Engineer: A loop phenylalanine stands out in the site on our target, a bacterial RelE/ParE family toxin from a type II toxin-antitoxin system.

The target sequence is: MARRIIWSKNALRDKVWILDYWFKKIGTKTYSRKLNKELKLAIQNLKHFPQMGRLLENTEIRFLVVDYYQIFYNFSDTEIRILHLWDSRRNPEDLIIEN

The starting 94-residue minibinder is: MSEERREFVKLMIKILKEIRKEVGNEFTKKEEEKAKKVFNKLMKENASKFSKETLEEGVNNFYFIMLQAKSAAKNGKLLKDELQYFISVFENML

Computed backbone of the complex, before any changes:
């Protein structure tokens, strides 16, 4: 049985903020649509291969990379939980992942 | 793991190993096209072994892997190392 994808409130906010940032910066939705499509495809692949993300040391949290963005997630037998989207170019000390 | 899924994982390992032999360390459009040609050839050669659903999963998986490698390259990672990482992921499933 395929795992269910669950977006945390924080991850949804992150996604909206990132997509809106690029729309405002570029003036068109071309990159935002491409990024959203790539995020969707990457996250859907986790349903079949949840261990493909790199493990964050000393945690059960894993991450994917799409463009410059890290997508933090964990998983169980039944769920993939998207926890946070993070611009890898930002100071890692500002990263706070809440479950 | 089903016999079909095990054979699919083995095929993905073979494909990624062949791609790794064909490409250099820098992720470029040219290297991505080389990877695509290898993938398409080996998938075509093995397509009769798999259901339509599994073949679609293979296409999505390849696209995902290329996306990860492309993104990792923007962060200074080498293409061959990214391919080796995914080879290891699939090998650990067996």
């Amino acid at each position: 049985m395929a795992r269910r994808i669950i977006w945390s409130k924080n991850a949804l906010r992150d996604k909206v903020w990132i997509l809106d940032y690029w729309f405002k910066k570029i003036g068109t939705k071309t990159y935002s649509r491409k990024l959203n499509k790539e995020l969707k495809l990457a996250i859907q692949n986790l349903k079949h291969f949840p261990q493909m993300g790199r493990l964050l040391e000393n945690t059960e949290i894993r991450f994917l990379v799409v463009d410059y963005y890290q997508i933090f997630y964990n998983f169980s037998d039944t769920e993939i939980r998207i926890l946070h989207l993070w611009d890898s170019r930002r100071n890692p000390e500002d990263l706070i992942i809440e479950n | 793991m089903s016999e079909e899924r095990r054979e699919f994982v083995k095929l993905m390992i073979k494909i990624l190993k062949e791609i790794r032999k064909e490409v250099g360390n820098e992720f470029t459009k040219k290297e991505e096209e080389k990877a695509k040609k290898v993938f398409n050839k080996l998938m075509k050669e093995n397509a009769s072994k798999f259901s339509k659903e599994t073949l679609e999963e293979g296409v999505n998986n390849f696209y995902f892997i290329m996306l990860q490698a492309k993104s990792a390259a923007k962060n200074g990672k080498l293409l061959k190392d990214e391919l080796q990482y995914f080879i290891s992921v699939f090998e650990n499933m067996l």

How do they meet?

Analyst: Every structure and outcome here is a computer prediction, with no laboratory measurement behind it. That phenylalanine, target F49, is surrounded by binder helices 1, 3 and 4. Helix 3 also runs along the target's helix and strand, while helix 4 covers target M52 and R54. All substitutions are in the binder.

Engineer: True or false: combining F to Y at position 8, L to R at 67, E to L at 82 and Y to L at 85 strengthens binding.

Analyst: False; predicted binding gets weaker. In the baseline, binder F8 touches target F49, L67 touches target E38, and E82 and Y85 engage target R54. The mutant cannot be placed reliably, and no single substitution can take the blame.

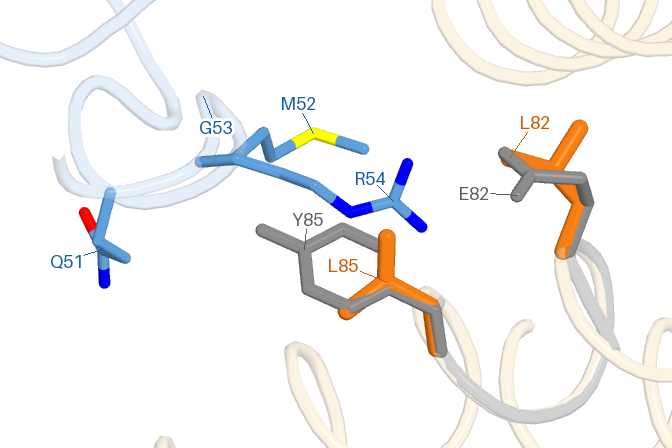
Y to L at position 85 and E to L at 82, overlaid on the earlier pose, with old side chains gray, new ones orange and target Q51 to R54 blue. Here and below, any dashes link polar atoms that lie close in one sampled model; the text goes by what most predictions agree on, which may be fewer bonds.

Engineer: Would you expect Y to L at position 85 alone to destabilise the complex?

Analyst: No, stability likely stays the same. On helix 4, Y85 hydrogen-bonds to the backbone of target M52 and G53 and rests against R54. Leucine only grazes R54, so those bonds seem dispensable in this design. The baseline stays.

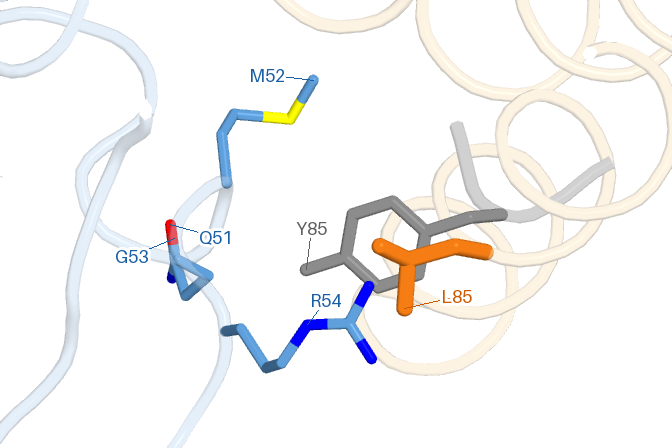
Y to L at position 85, beside target M52, G53 and R54.

Engineer: Is the binder improved by E to W at position 82?

Analyst: It appears not; predicted binding worsens. E82, on helix 4, forms a salt bridge with target R54, while the mutant has no dependable pose. Trading that charge pair for a bulky neutral ring is a plausible cause.

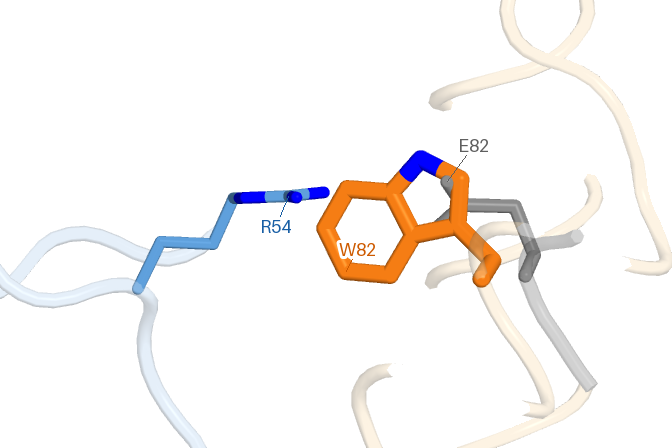
E to W at position 82, beside target R54.

Engineer: Should L to Y at position 67 keep, gain or lose binding?

Analyst: It is likely to keep it. On helix 3, leucine touches target E38, whereas tyrosine reaches target V65 and V66 and hydrogen-bonds to the D67 backbone. Binder S71 loses its hold on target V66 and D67, perhaps cancelling the gain. Leucine stays.

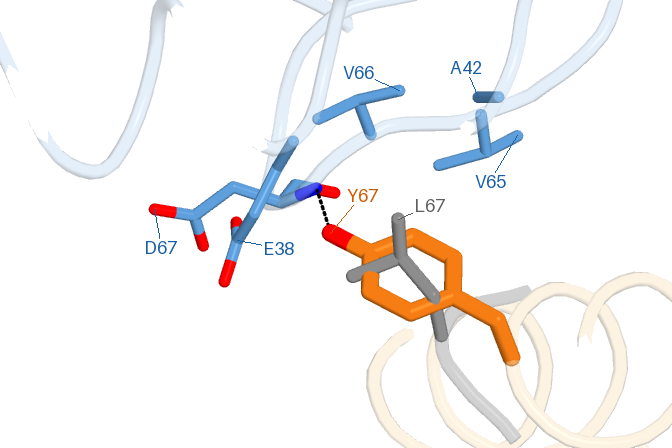
L to Y at position 67, with target E38, V65, V66 and D67.

Engineer: Does K to E at position 74 improve complementarity?

Analyst: Yes, predicted binding improves greatly, and this mutant becomes the baseline. K74, on helix 3, forms a salt bridge with target D67 and touches Y68; glutamate has no lasting contact. Elsewhere, binder Y63 gains a hydrogen bond to target E38 and F64 meets target L41, while some other helix 3 contacts lapse. The helix may settle differently, but the local contacts do not explain the gain.

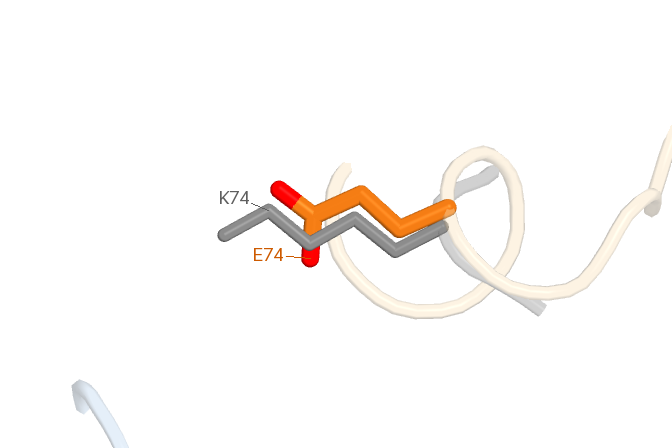
K to E at position 74, with the old binder overlaid on the new pose and no target residue near enough to draw.

Engineer: True or false: E to I at position 57 strengthens binding.

Analyst: True, predicted binding improves greatly. In the baseline, this helix 3 glutamate touches only target H48. Isoleucine covers both H48 and F49, and its nonpolar branches probably suit those rings better than a carboxylate. Binder N60, N61 and Y85 also gain hydrogen bonds to the target. I57 is carried forward.

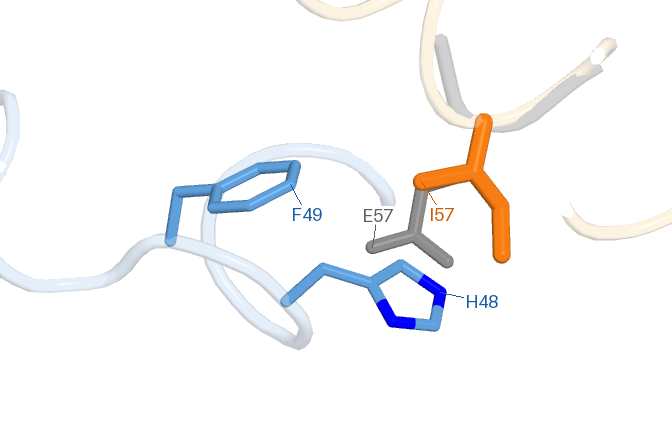
E to I at position 57, beside target H48 and F49.

Engineer: Would you expect Y to F at position 85 to destabilise the complex?

Analyst: Yes, it is likely destabilised. The ring still lies against target R54, but without its hydroxyl it cannot bond to the backbone of target M52 and G53. Leucine loses those bonds harmlessly in the starting design, so their value may depend on the surrounding sequence.

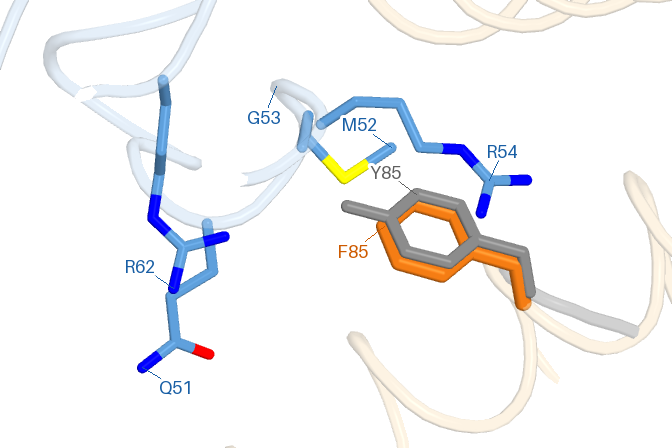
Y to F at position 85, with target M52, G53, R54 and R62.

Engineer: Is the binder improved by combining N to L at position 60, Q to M at 68, E to K at 74 and Y to F at 85?

Analyst: It appears so; predicted binding improves, and all four enter the baseline. On helix 3, L60 exchanges a hydrogen bond to the target L41 backbone for packing against Q44 and N45. Binder M68 keeps contact with target L64 but gives up V65 and its backbone bond. K74 regains target D67 and Y68, though near the like-charged K34, and F85 retains only target R54. Binder F64 shifts from target L41 to M52 and L64. Better nonpolar packing may outweigh the lost bonds, but the credit belongs to the set.

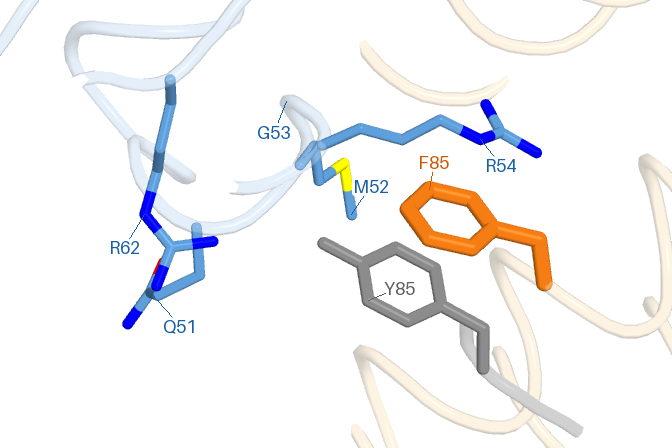
Y to F at position 85, one of the combined substitutions, with target M52, G53 and R54.

Engineer: Is F to W at position 86 expected to keep, gain or lose binding?

Analyst: It is likely to lose a great deal. Either ring, on helix 4, touches target M52, and binder Y63 and I65 even add contacts. The contacts do not explain the loss, though the larger indole may fit poorly.

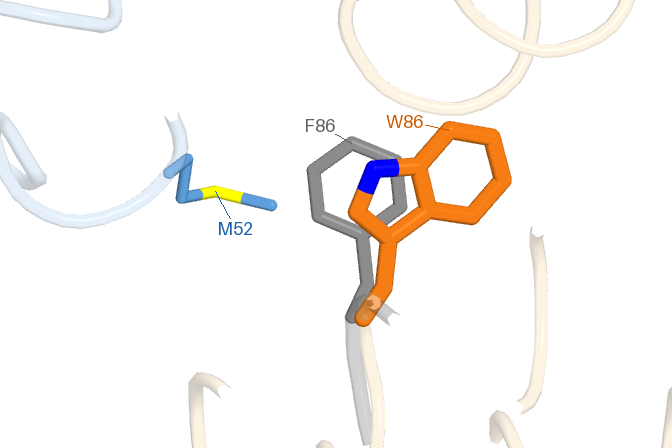
F to W at position 86, beside target M52.

Engineer: Does F to V at position 85 improve complementarity?

Analyst: No, predicted binding worsens sharply. Phenylalanine lies against target R54, while valine makes no persistent contact. It is probably too short to reach the arginine.

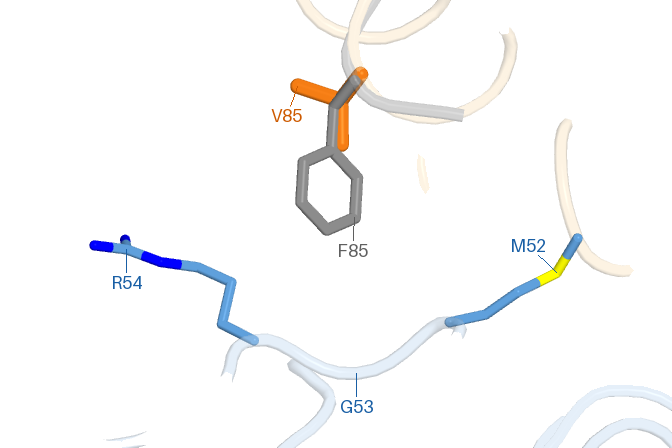
F to V at position 85, with target M52, G53 and R54.

Engineer: True or false: K to E at position 74 strengthens binding in the present baseline.

Analyst: False; predicted binding gets much weaker. Again the salt bridge to target D67 goes, and binder Y63 gains target E38. This time binder F64 loses target M52, and L67 loses target L41 as well as E38. The same substitution now has the opposite effect, which suggests that it depends on the rest of the interface. K74 stays.

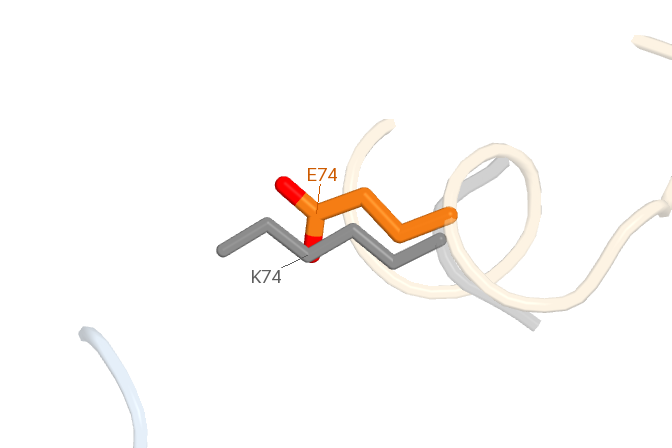
K to E at position 74, with the old binder superimposed on the new pose and no target residue within drawing range.

Engineer: Would you expect R to M at position 5 to destabilise the complex?

Analyst: No, stability likely stays the same. On helix 1, methionine keeps arginine's contact with target F49 but loses its hydrogen bond to the H48 backbone, and binder F8 slips off F49. Those lost contacts seem to matter little. The baseline keeps R5.

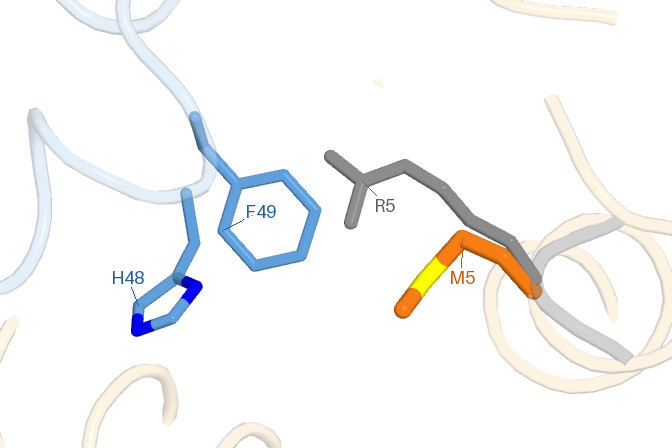
R to M at position 5, beside target H48 and F49.

Engineer: Is the binder improved by F to Y at position 64?

Analyst: It appears not; predicted binding is far worse. F64, on helix 3, nestles among target A42, N45, M52 and L64. Tyrosine loses target L64, and binder L60 loses target N45. This largely nonpolar pocket probably accommodates a hydroxyl badly.

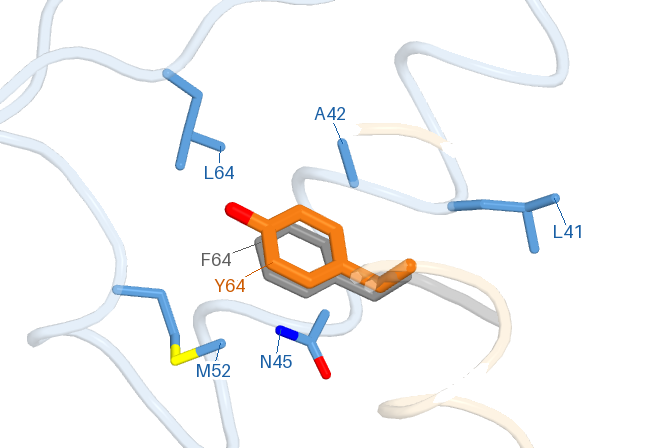
F to Y at position 64, among target A42, N45, M52 and L64.

Engineer: Should V to L at position 89 keep, gain or lose binding?

Analyst: It is likely to lose binding. Valine, on helix 4, touches target Q51 and M52; leucine keeps only M52. The more compact side chain seems to match this loop better.

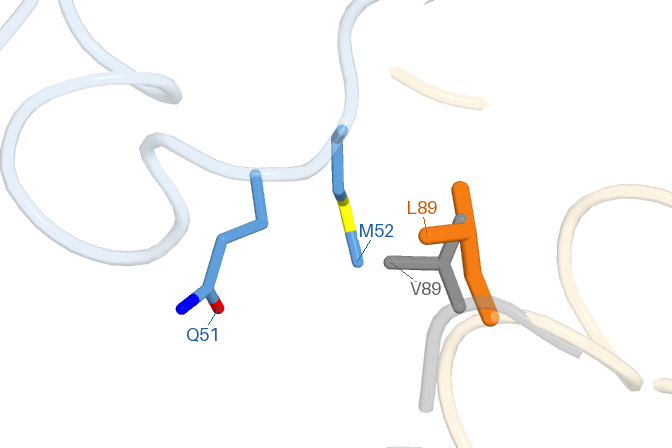
V to L at position 89, beside target Q51 and M52.

Engineer: Does F to E at position 85 improve complementarity?

Analyst: No, predicted binding worsens greatly. Although glutamate could in principle pair with target R54, it replaces the ring's packing with no stable contact, and binder E82 loses its own salt bridge to R54. The neighbouring acids may interfere with each other.

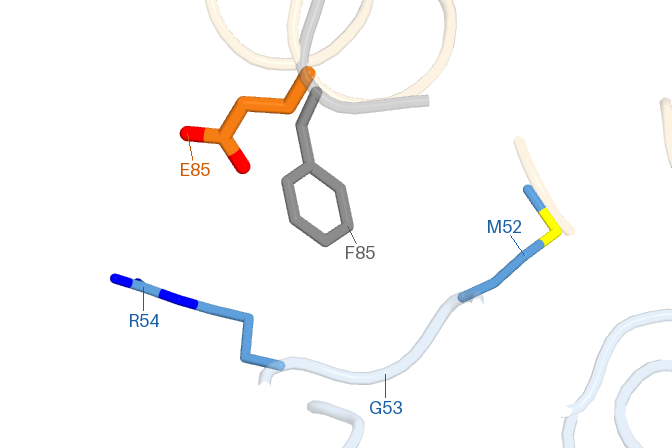
F to E at position 85, with target M52, G53 and R54.

Engineer: True or false: combining I to W at position 57, Y to V at 63, F to I at 64 and L to Y at 67 strengthens binding.

Analyst: False; predicted binding gets far weaker. In the baseline, binder I57 covers target H48 and F49, Y63 brushes target L41, F64 fills its pocket, and L67 meets target E38 and L41. The mutant has no trustworthy pose. Reshaping so much of helix 3 may spoil the fit, but the effects cannot be separated.

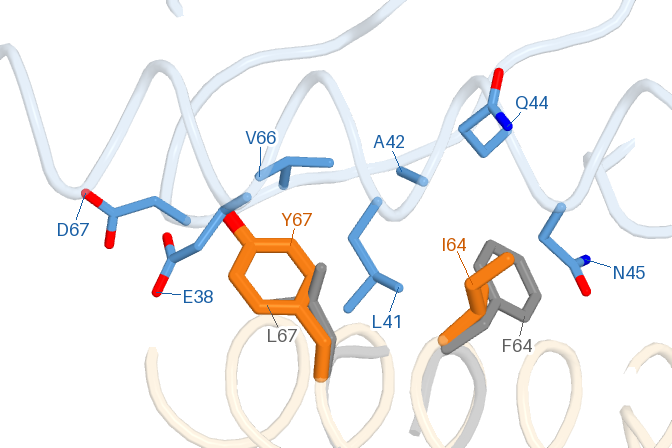
F to I at position 64 and L to Y at 67, overlaid on the earlier pose, with target E38, L41, A42 and N45.

Engineer: Would you expect N to R at position 75 to destabilise the complex?

Analyst: No, stability is likely unchanged. On helix 3, asparagine hydrogen-bonds to the target D67 backbone, whereas arginine leans on target V65. The exchange looks about even, and N75 stays.

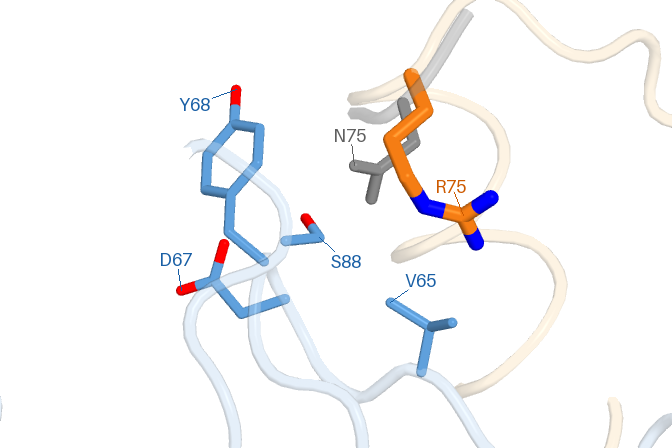
N to R at position 75, with target V65, D67, Y68 and S88.

Engineer: Which design ranks best overall?

Analyst: The one carrying E to I at position 57, N to L at 60, Q to M at 68 and Y to F at 85, with the original K74 restored. Its predicted binding is far better than the start's, and its interface is modelled with confidence.

Its sequence is: MSEERREFVKLMIKILKEIRKEVGNEFTKKEEEKAKKVFNKLMKENASKFSKETLEIGVLNFYFIMLMAKSAAKNGKLLKDELQFFISVFENML

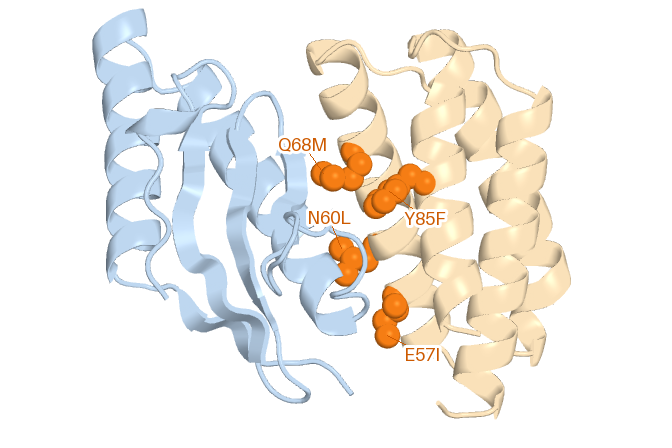
The whole final complex, with the target pale blue, the binder pale orange and side chains that differ from the start as orange spheres.

Engineer: What does this target want from a binder?

Analyst: The predictions favor closely fitted nonpolar side chains around target F49 and M52: isoleucine at binder position 57, phenylalanine at 64 and 86, and valine at 89. They disfavor a hydroxyl at 64 and extra bulk at 86 or 89.

Beside target R54, they favor glutamate at binder position 82 and an aromatic ring at 85. Valine and glutamate at 85 are best avoided, although leucine is tolerated in the starting design. Binder L60, M68 and F85 are favored as a group with K74, whose preferred charge depends on the surrounding sequence. Binder positions 5, 67 and 75 each tolerate the one substitution made there alone, with no predicted gain.